Interviewer: An aspartate on one of the target's helices meets three residues of the antibody's heavy CDR3 loop. The target is an MmcQ/YjbR family DNA-binding protein from Actinomycetes, and the binder is an Fv.

The target sequence is: MDTLIQQQTAARAAELPGAELVHPFGPDADVYKVRGKVFMIQMLVKGEPLVVLKATPADSTTLRTGFAGISPGYHMNKKHWITLHPDCDLGQQLIEDLVTDSYLLVIEHSVPKSRWPVDPHTFGQQHQQDQQHQQDQ

The starting design is: VH: QITLKESGPTLVKPTQTLTLTCTFSGFSFSTSRLLDSWIRQPPGKALEWLALIAVGDVSFNNPSLKSRLTVTKDTSKNQVVLTMTNMDPVDTATYYCARRRLGSYRVYWGQGTLVTVSS VL: DIQMTQSPSSLSTSVGDRVTITCRASQGIDDILAWYQQKPGKAPKLLIYEASNLQSGVASRFSGSGSGTDFTFTISSLQPEDVATYFCQQLANPLYTFGQGTKLEIK

Structure prediction before any mutation:
């Protein structure tokens, strides 16, 4: 299978409103920020292309236990961050959703509401949801 | 409207196999983001988590019941199926299915179905 | 497997009283703990997540605290509608075990 996990995650990040790519650590890491807050890091570690994303603590636990290609966040808080490895058996849809979920989680918990580029509770939801579930999600 | 509905037998004899189906409707999320659980509660007693299933074949079963439990997910039918072998009167309980989305703590619960195990 | 020990198993008190319920985990779970309310014949309702965060739409008289192994759930002023069984649940391990519950009644 394709080892293009960094291409897939970068493509999703490029679609997200207000996402910016920066290189604070030189050419070995691509850092994606929203309103100055990191939501994704792409790096090479001993030649292995890694993607680091934020997740809720409960989701981090479930994902790391259930998928061999997901490990604790590389050089990040292990409770809130996960690492995607290039040989993970995740489908493209899950990989893209994890990028979007990281971006929304960072907006909700780390970006002041006055600076939100999108509403993290309603962004990306499908039209079949009713008003109550839109408000809760 | 989001709904979860447990279906299956309400009376089972000892040693028989229980099969319960949870049918989901009204969900608009990608199936890759959905985490589904089975939980049971004996009358008047504590909740007991039985299993969690994610995308594909990834599942986490309660180890005290591991040889007796099988959980499968059919995304094309919007269903999760619990199979539990060698039923015993101590397995009498209300069985709930529940669904949560990655990135949210909101849990959607079914109404529950009481399964009685007796001769 | 992470075991959750909840106390007391039952509690009878008066409207307006402060209620305190505790959970102890058999090993460290950081703050990855939830509190639920369950009324008879109903599925549980999430009140608190990550030990101390109030779920949207939940009354402010409910609160939670703790980290590591020791956790506390508090109702600051008991109301008649708070009669229920309360459960803690750990989410640090995918087996997501529950405490045995605390039945809360009004005198």
């Amino acid at each position: 299978m394709d080892t293009l996990i960094q291409q897939q995650t970068a493509a999703r990040a490029a679609e997200l409103p207000g996402a910016e790519l920066v290189h604070p650590f030189g050419p070995d890491a691509d850092v994606y920020k929203v309103r100055g807050k990191v939501f994704m890091i792409q790096m090479l570690v001993k030649g292995e292309p890694l993607v680091v994303l934020k997740a809720t603590p409960a989701d981090s636990t479930t994902l790391r236990t259930g998928f061999a290609g997901i490990s604790p966040g590389y050089h990040m808080n292990k409770k809130h961050w996960i690492t995607l490895h290039p040989d993970c058996d995740l489908g493209q849809q899950l990989i893209e959703d994890l990028v979007t979920d990281s971006y929304l989680l960072v907006i909700e918990h780390s970006v002041p509401k006055s600076r939100w580029p999108v509403d993290p509770h309603t962004f990306g939801q499908q039209h079949q949801q009713d008003q109550q579930h839109q408000q809760d999600q | 409207q989001i709904t979860l509905k447990e279906s299956g037998p309400t009376l089972v004899k000892p040693t028989q196999t229980l099969t319960l189906t949870c049918t989901f409707s009204g969900f608009s999320f990608s199936t890759s983001r959905l985490l589904d659980s089975w939980i049971r509660q004996p009358p008047g007693k504590a909740l007991e988590w039985l299993a969690l299933i994610a995308v594909g074949d990834v599942s986490f079963n309660n180890p005290s019941l591991k040889s007796r439990l099988t959980v499968t997910k059919d995304t094309s039918k919007n269903q999760v199926v619990l199979t539990m072998t060698n039923m015993d009167p101590v397995d009498t309980a209300t069985y709930y299915c529940a669904r949560r989305r990655l990135g949210s703590y909101r849990v959607y619960w079914g109404q529950g179905t009481l399964v009685t195990v007796s001769s | 497997d992470i075991q959750m020990t909840q106390s007391p198993s039952s509690l009878s008190t008066s409207v307006g009283d402060r209620v305190t319920i505790t959970c102890r985990a058999s090993q460290g779970i950081d703050d990855i703990l939830a509190w639920y309310q369950q009324k008879p014949g109903k599925a549980p309702k999430l009140l608190i997540y990550e030990a101390s965060n109030l779920q949207s739409g939940v009354a402010s008289r409910f609160s939670g605290s703790g980290s590591g192994t020791d956790f506390t759930f508090t109702i600051s002023s008991l109301q008649p509608e708070d009669v229920a069984t309360y459960f803690c649940q750990q989410l640090a391990n995918p087996l997501y075990t529950f405490g045995q519950g605390t039945k809360l009644e009004i005198k």

How should we read the variants?

Designer: Structures and outcomes alike are computed rather than measured, with each mutation's effect inferred from how a prediction rates the interface. Numbering is sequential along each chain. Binder residues are marked heavy or light, and the rest, like that aspartate, D59, are the target's. Each variant is made from the running best and compared with it.

Interviewer: What happens with heavy V58A and light Y96W?

Designer: Heavy V58 rests against G66 and F67, and light Y96 hydrogen-bonds to T62. The pair is predicted to diminish binding. The pose shifts, alanine reaches only F67, and tryptophan just grazes T62. Either loss could be responsible.

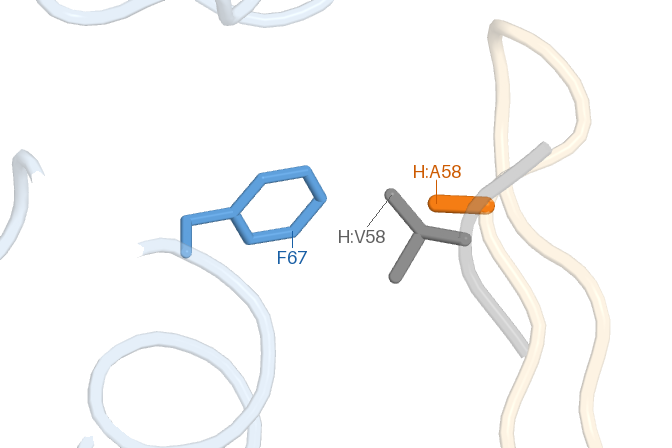
Heavy V58A beside target F67, with the old binder laid onto the new pose, the old side chain gray, the new one orange and the target blue. Throughout, dashed lines are the polar contacts of just the one model drawn; only those that persist from model to model count as bonds in the text.

Interviewer: And light D31S?

Designer: Light D31 forms a salt bridge with K79. Computed binding stays about the same. Serine makes no lasting contact, so that bridge seems dispensable.

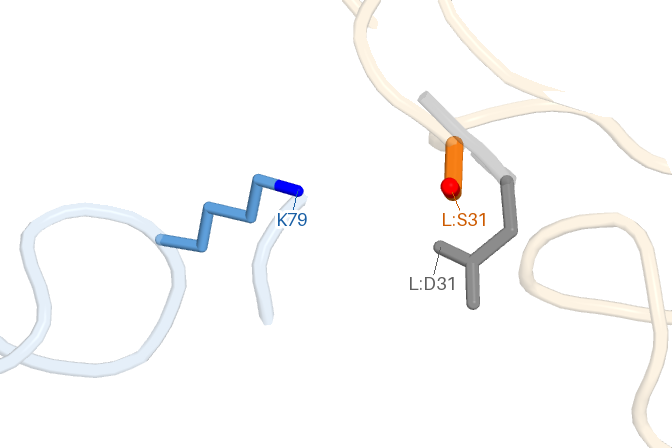
Light D31S with target K79.

Interviewer: What about heavy G103D with light P94L?

Designer: The glycine's backbone hydrogen-bonds to D59, and the proline lies against T65. The modelled interaction gets far weaker, and no reliable pose emerges. A new carboxylate near D59 could be repelled, but replacing the rigid proline might also be to blame.

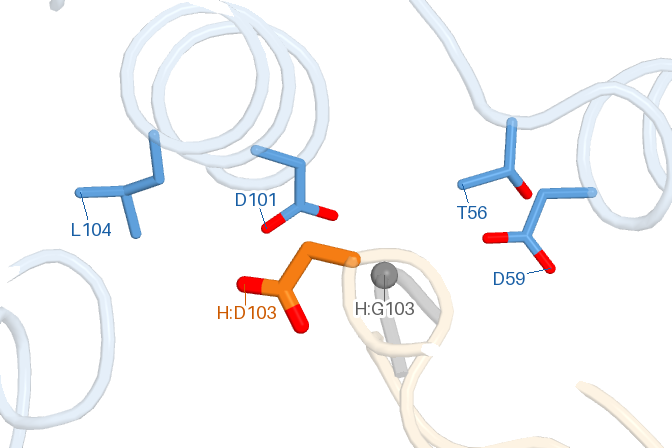
Heavy G103D with target T56, D59, D101 and L104.

Interviewer: How does light I32E fare?

Designer: The isoleucine sits against P57 and A58. This variant is predicted to bind much more weakly. Its placement is uncertain, but that small nonpolar patch probably offers a charged group nothing in return for shedding water.

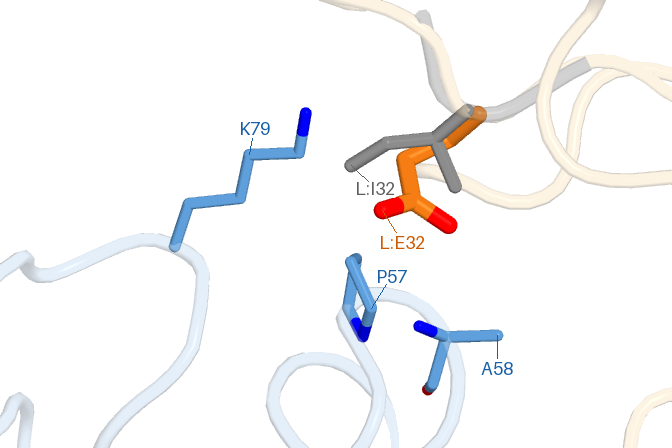
Light I32E, laid onto the earlier pose, with target P57, A58 and K79.

Interviewer: Suppose heavy L35I comes with heavy R106F?

Designer: Heavy L35 contacts T62, while heavy R106 only brushes Q132 and D136 in the target's tail. Computed binding goes down sharply, leaving no trustworthy pose. Isoleucine branches closer to the backbone and may fit poorly beside T62, though the two effects aren't separated.

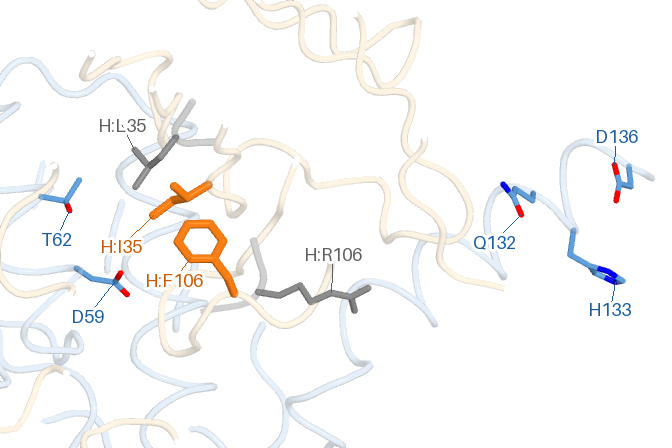
Heavy L35I and R106F with target D59, T62, Q132, H133 and D136.

Interviewer: What does heavy F60Y do?

Designer: The phenylalanine covers T65 and G66. Adding a hydroxyl is expected to make little difference. The pose moves and tyrosine keeps the T65 contact, so either ring appears acceptable.

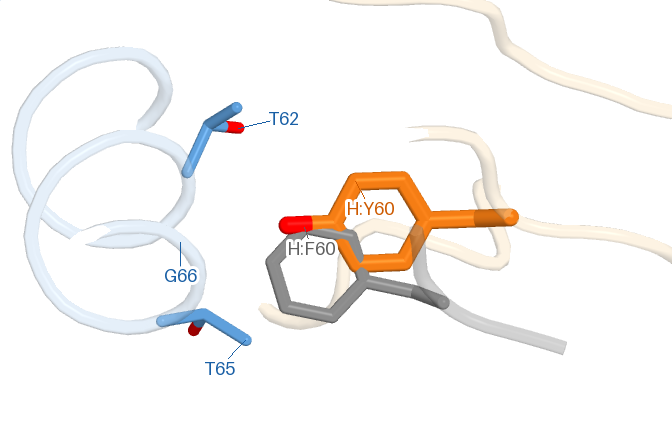
Heavy F60Y with target T62, T65 and G66.

Interviewer: And heavy R106N by itself?

Designer: The arginine has only its glancing contacts with Q132 and D136. The modelled interaction is essentially unchanged. Asparagine finds no steady partner, suggesting the charge is unnecessary here, though that doesn't show phenylalanine would be tolerated.

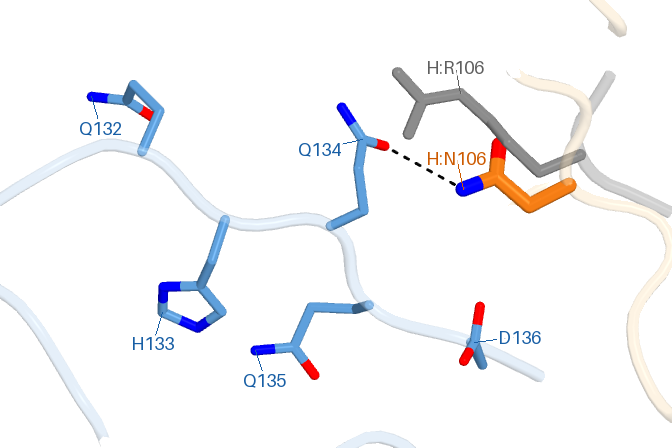
Heavy R106N with target residues Q132 through D136.

Interviewer: What comes of heavy S28N plus heavy Y105G?

Designer: The serine skims Q128, and the tyrosine leans on T56. Together the mutations are expected to hurt badly, and the binder has no dependable placement. Trading a ring for glycine removes packing and may loosen the loop, but asparagine could contribute too.

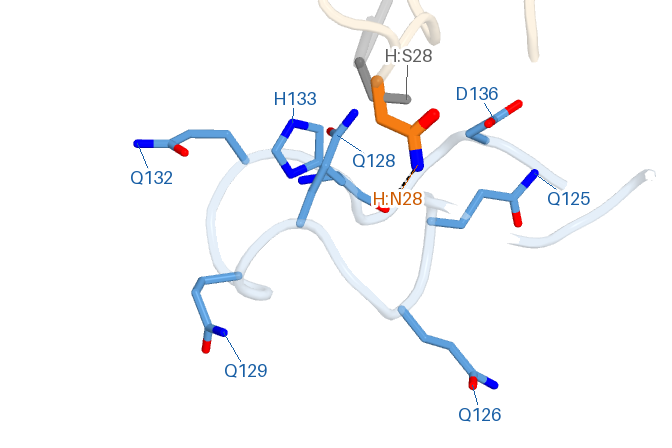
Heavy S28N with target residues including Q125, Q126, Q128 and Q129.

Interviewer: How about heavy L52W?

Designer: The leucine hardly reaches T62. Computed binding goes down. Tryptophan presses against T62 and T65, while heavy F60 loses G66, so the bulkier ring may gain its contacts by crowding a neighbour.

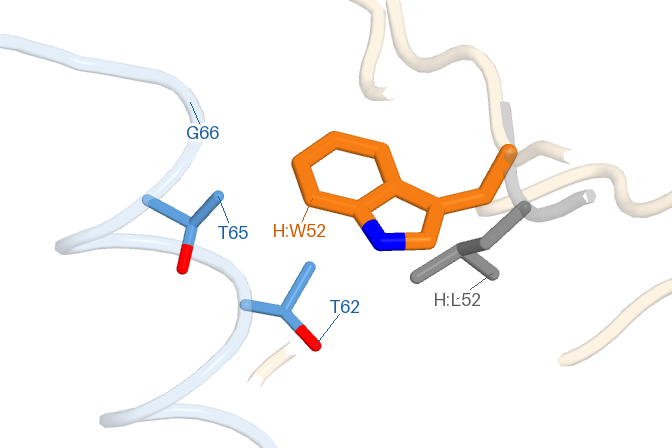
Heavy L52W with target T62, T65 and G66.

Interviewer: What is the effect of heavy R100N?

Designer: Heavy R100 makes a salt bridge with D59. This mutation is predicted to diminish binding greatly, with no convincing pose. Asparagine is shorter and neutral, so the likely cause is losing that charge pair, which seems far more important than the one at K79.

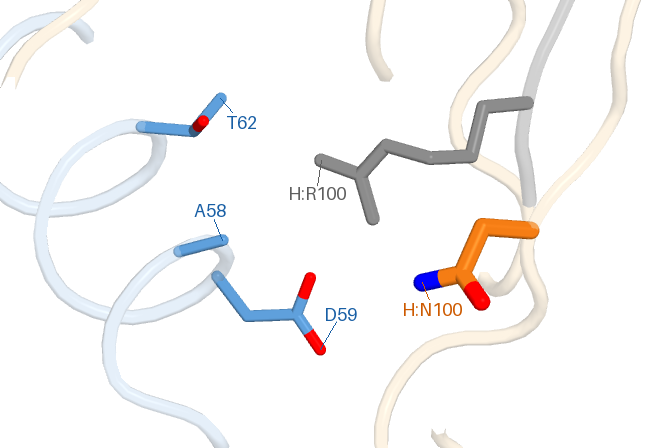
Heavy R100N with target A58, D59 and T62.

Interviewer: And light E50K?

Designer: The glutamate lies against P57. The variant is predicted to bind far more weakly, and its pose is unresolved. That contact alone doesn't explain the drop. Perhaps a positive charge is unwelcome on the side of the site that carries K79.

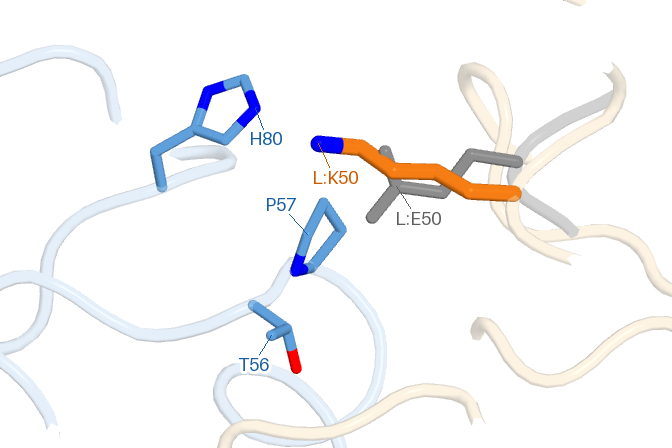
Light E50K, laid onto the earlier pose, with target T56, P57 and H80.

Interviewer: Where does heavy F29L leave things?

Designer: The phenylalanine has no consistent contact with the target. Computed binding holds roughly level. Leucine has none either, and the hydrogen bond from heavy S30 to D97 disappears, apparently at little cost.

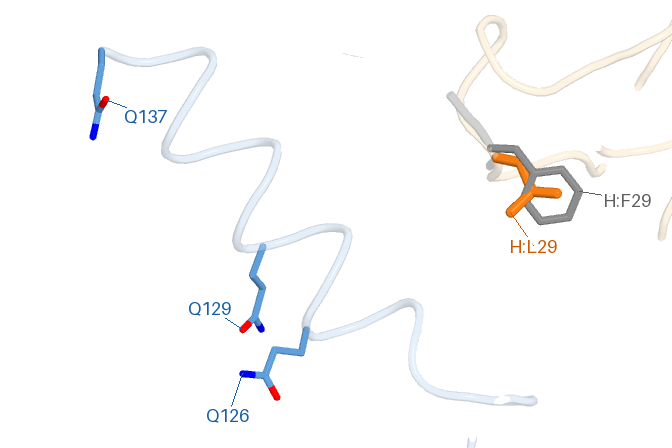
Heavy F29L with target Q126, Q129 and Q137.

Interviewer: What if heavy S28R accompanies heavy R106N?

Designer: Both original residues only graze the tail, serine at Q128 and arginine at Q132 and D136. The pair is expected to neither help nor hurt appreciably, so the start remains the running best. Heavy R28 gains packing and a backbone hydrogen bond with Q128, heavy N106 has no stable partner, and the backbone of light A92 bonds to T61. Contacts with a probably flexible tail may be worth little.

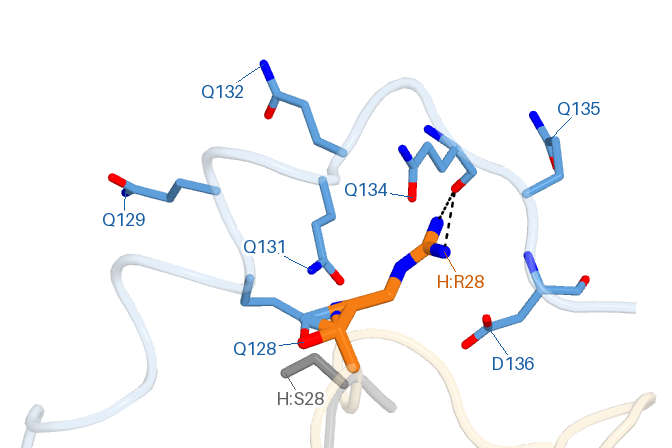
Heavy S28R with target residues including Q128, Q129, Q131 and Q132.

Interviewer: What about heavy T31E with heavy R33V?

Designer: The threonine has no regular partner, while the arginine lies against D97 and forms a salt bridge with D101. The pair is predicted to boost binding and becomes the running best. Valine keeps the D97 contact without the bridge, and glutamate makes no steady contact. Elsewhere, heavy S28 gains a hydrogen bond to Q128 and light L91 leaves A58. A compact side chain may suit this helix, but the contacts don't clearly explain the gain, and neither mutation can take sole credit.

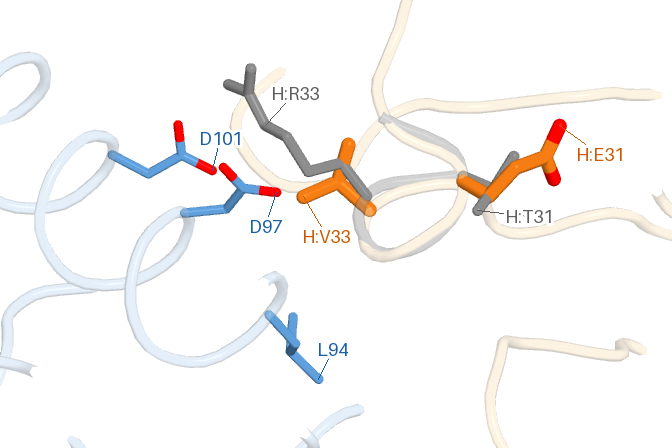
Heavy R33V and T31E with target L94, D97 and D101.

Interviewer: On that background, how does heavy L35Q do?

Designer: The leucine rests on T62. The modelled interaction gets much weaker, so leucine stays. Glutamine hydrogen-bonds to T62, but the pose shifts: among other changes, heavy V55 replaces heavy V58 against F67, and light E50 bonds to H109. Taken with the isoleucine variant, this hints that both leucine's shape and its nonpolar character matter.

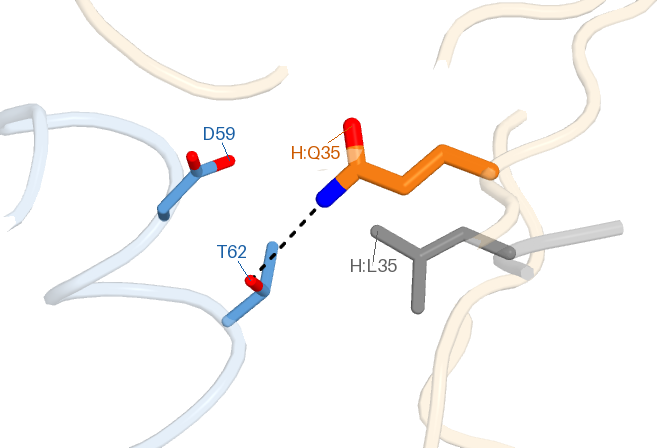
Heavy L35Q with target D59 and T62.

Interviewer: And heavy G103S?

Designer: The glycine has its backbone hydrogen bond to D59. Computed binding goes up, and serine joins the running best. It keeps that bond, adds another to the backbone of T56, and touches L105. As the pose adjusts, heavy S28 and S30 trade their bonds with Q128 and D97 for backbone pairing with Q126 and G124. A small neutral hydroxyl probably suits a spot where aspartate would face a like charge.

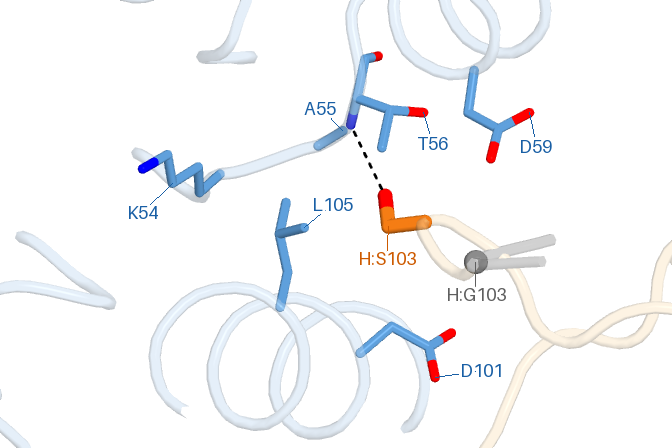
Heavy G103S with target residues including T56, D59 and L105.

Interviewer: What happens with heavy A54I?

Designer: The alanine makes no persistent contact. This variant is predicted to bind more tightly and becomes the running best. Isoleucine reaches F67, as does heavy V55, and the backbone of heavy G26 bonds to H127. The larger nonpolar side chain likely fills spare room beside the F67 ring.

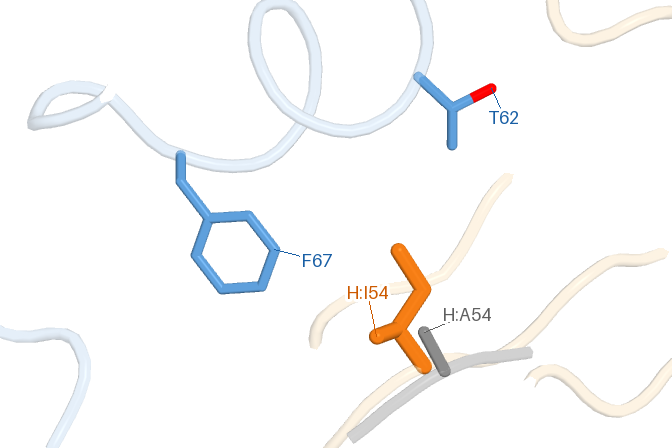
Heavy A54I with target T62 and F67.

Interviewer: Which design is best overall?

Designer: The one carrying heavy T31E, R33V, A54I and G103S. It is predicted to bind far more tightly than the start, with a confidently modelled interface.

Its sequence is: VH: QITLKESGPTLVKPTQTLTLTCTFSGFSFSESVLLDSWIRQPPGKALEWLALIIVGDVSFNNPSLKSRLTVTKDTSKNQVVLTMTNMDPVDTATYYCARRRLSSYRVYWGQGTLVTVSS VL: DIQMTQSPSSLSTSVGDRVTITCRASQGIDDILAWYQQKPGKAPKLLIYEASNLQSGVASRFSGSGSGTDFTFTISSLQPEDVATYFCQQLANPLYTFGQGTKLEIK

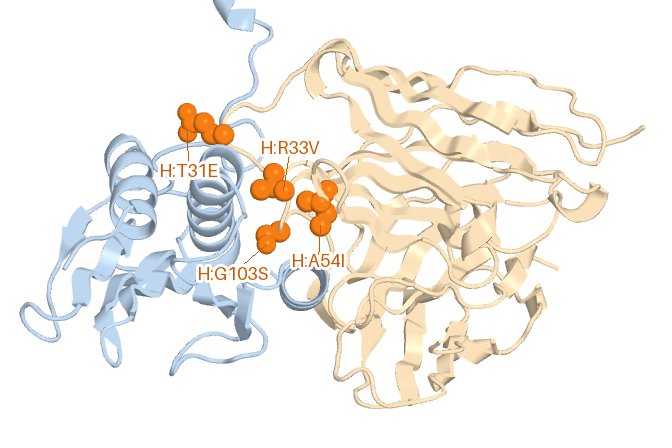
The whole final complex, with the target pale blue, the binder pale orange and the side chains that differ from the start as orange spheres.

Interviewer: So what does this target want from a binder?

Designer: The predictions favor surrounding D59 with arginine at heavy 100, leucine at heavy 102 and a small hydrogen-bonding serine at heavy 103. They favor nonpolar cover for P57 and A58 from light I32, and for F67 from heavy I54, V55 and V58. Heavy L35 and light E50 are best kept. So, on the less direct evidence of paired mutations, are heavy Y105 against T56 and light P94 and Y96 against T62.

Heavy E31 and V33 are favored as a pair. In the final model, the glutamate forms a salt bridge with R12, despite lying near the like charge of E15, and the valine nestles among L94, D97 and L98.

The predictions argue against a negative charge at light 32, a positive one at light 50, glutamine at heavy 35 and tryptophan at heavy 52. Light 31 and heavy 60 show some latitude in the starting design, and reaching for the glutamine-rich tail with a longer side chain brings no evident computed gain.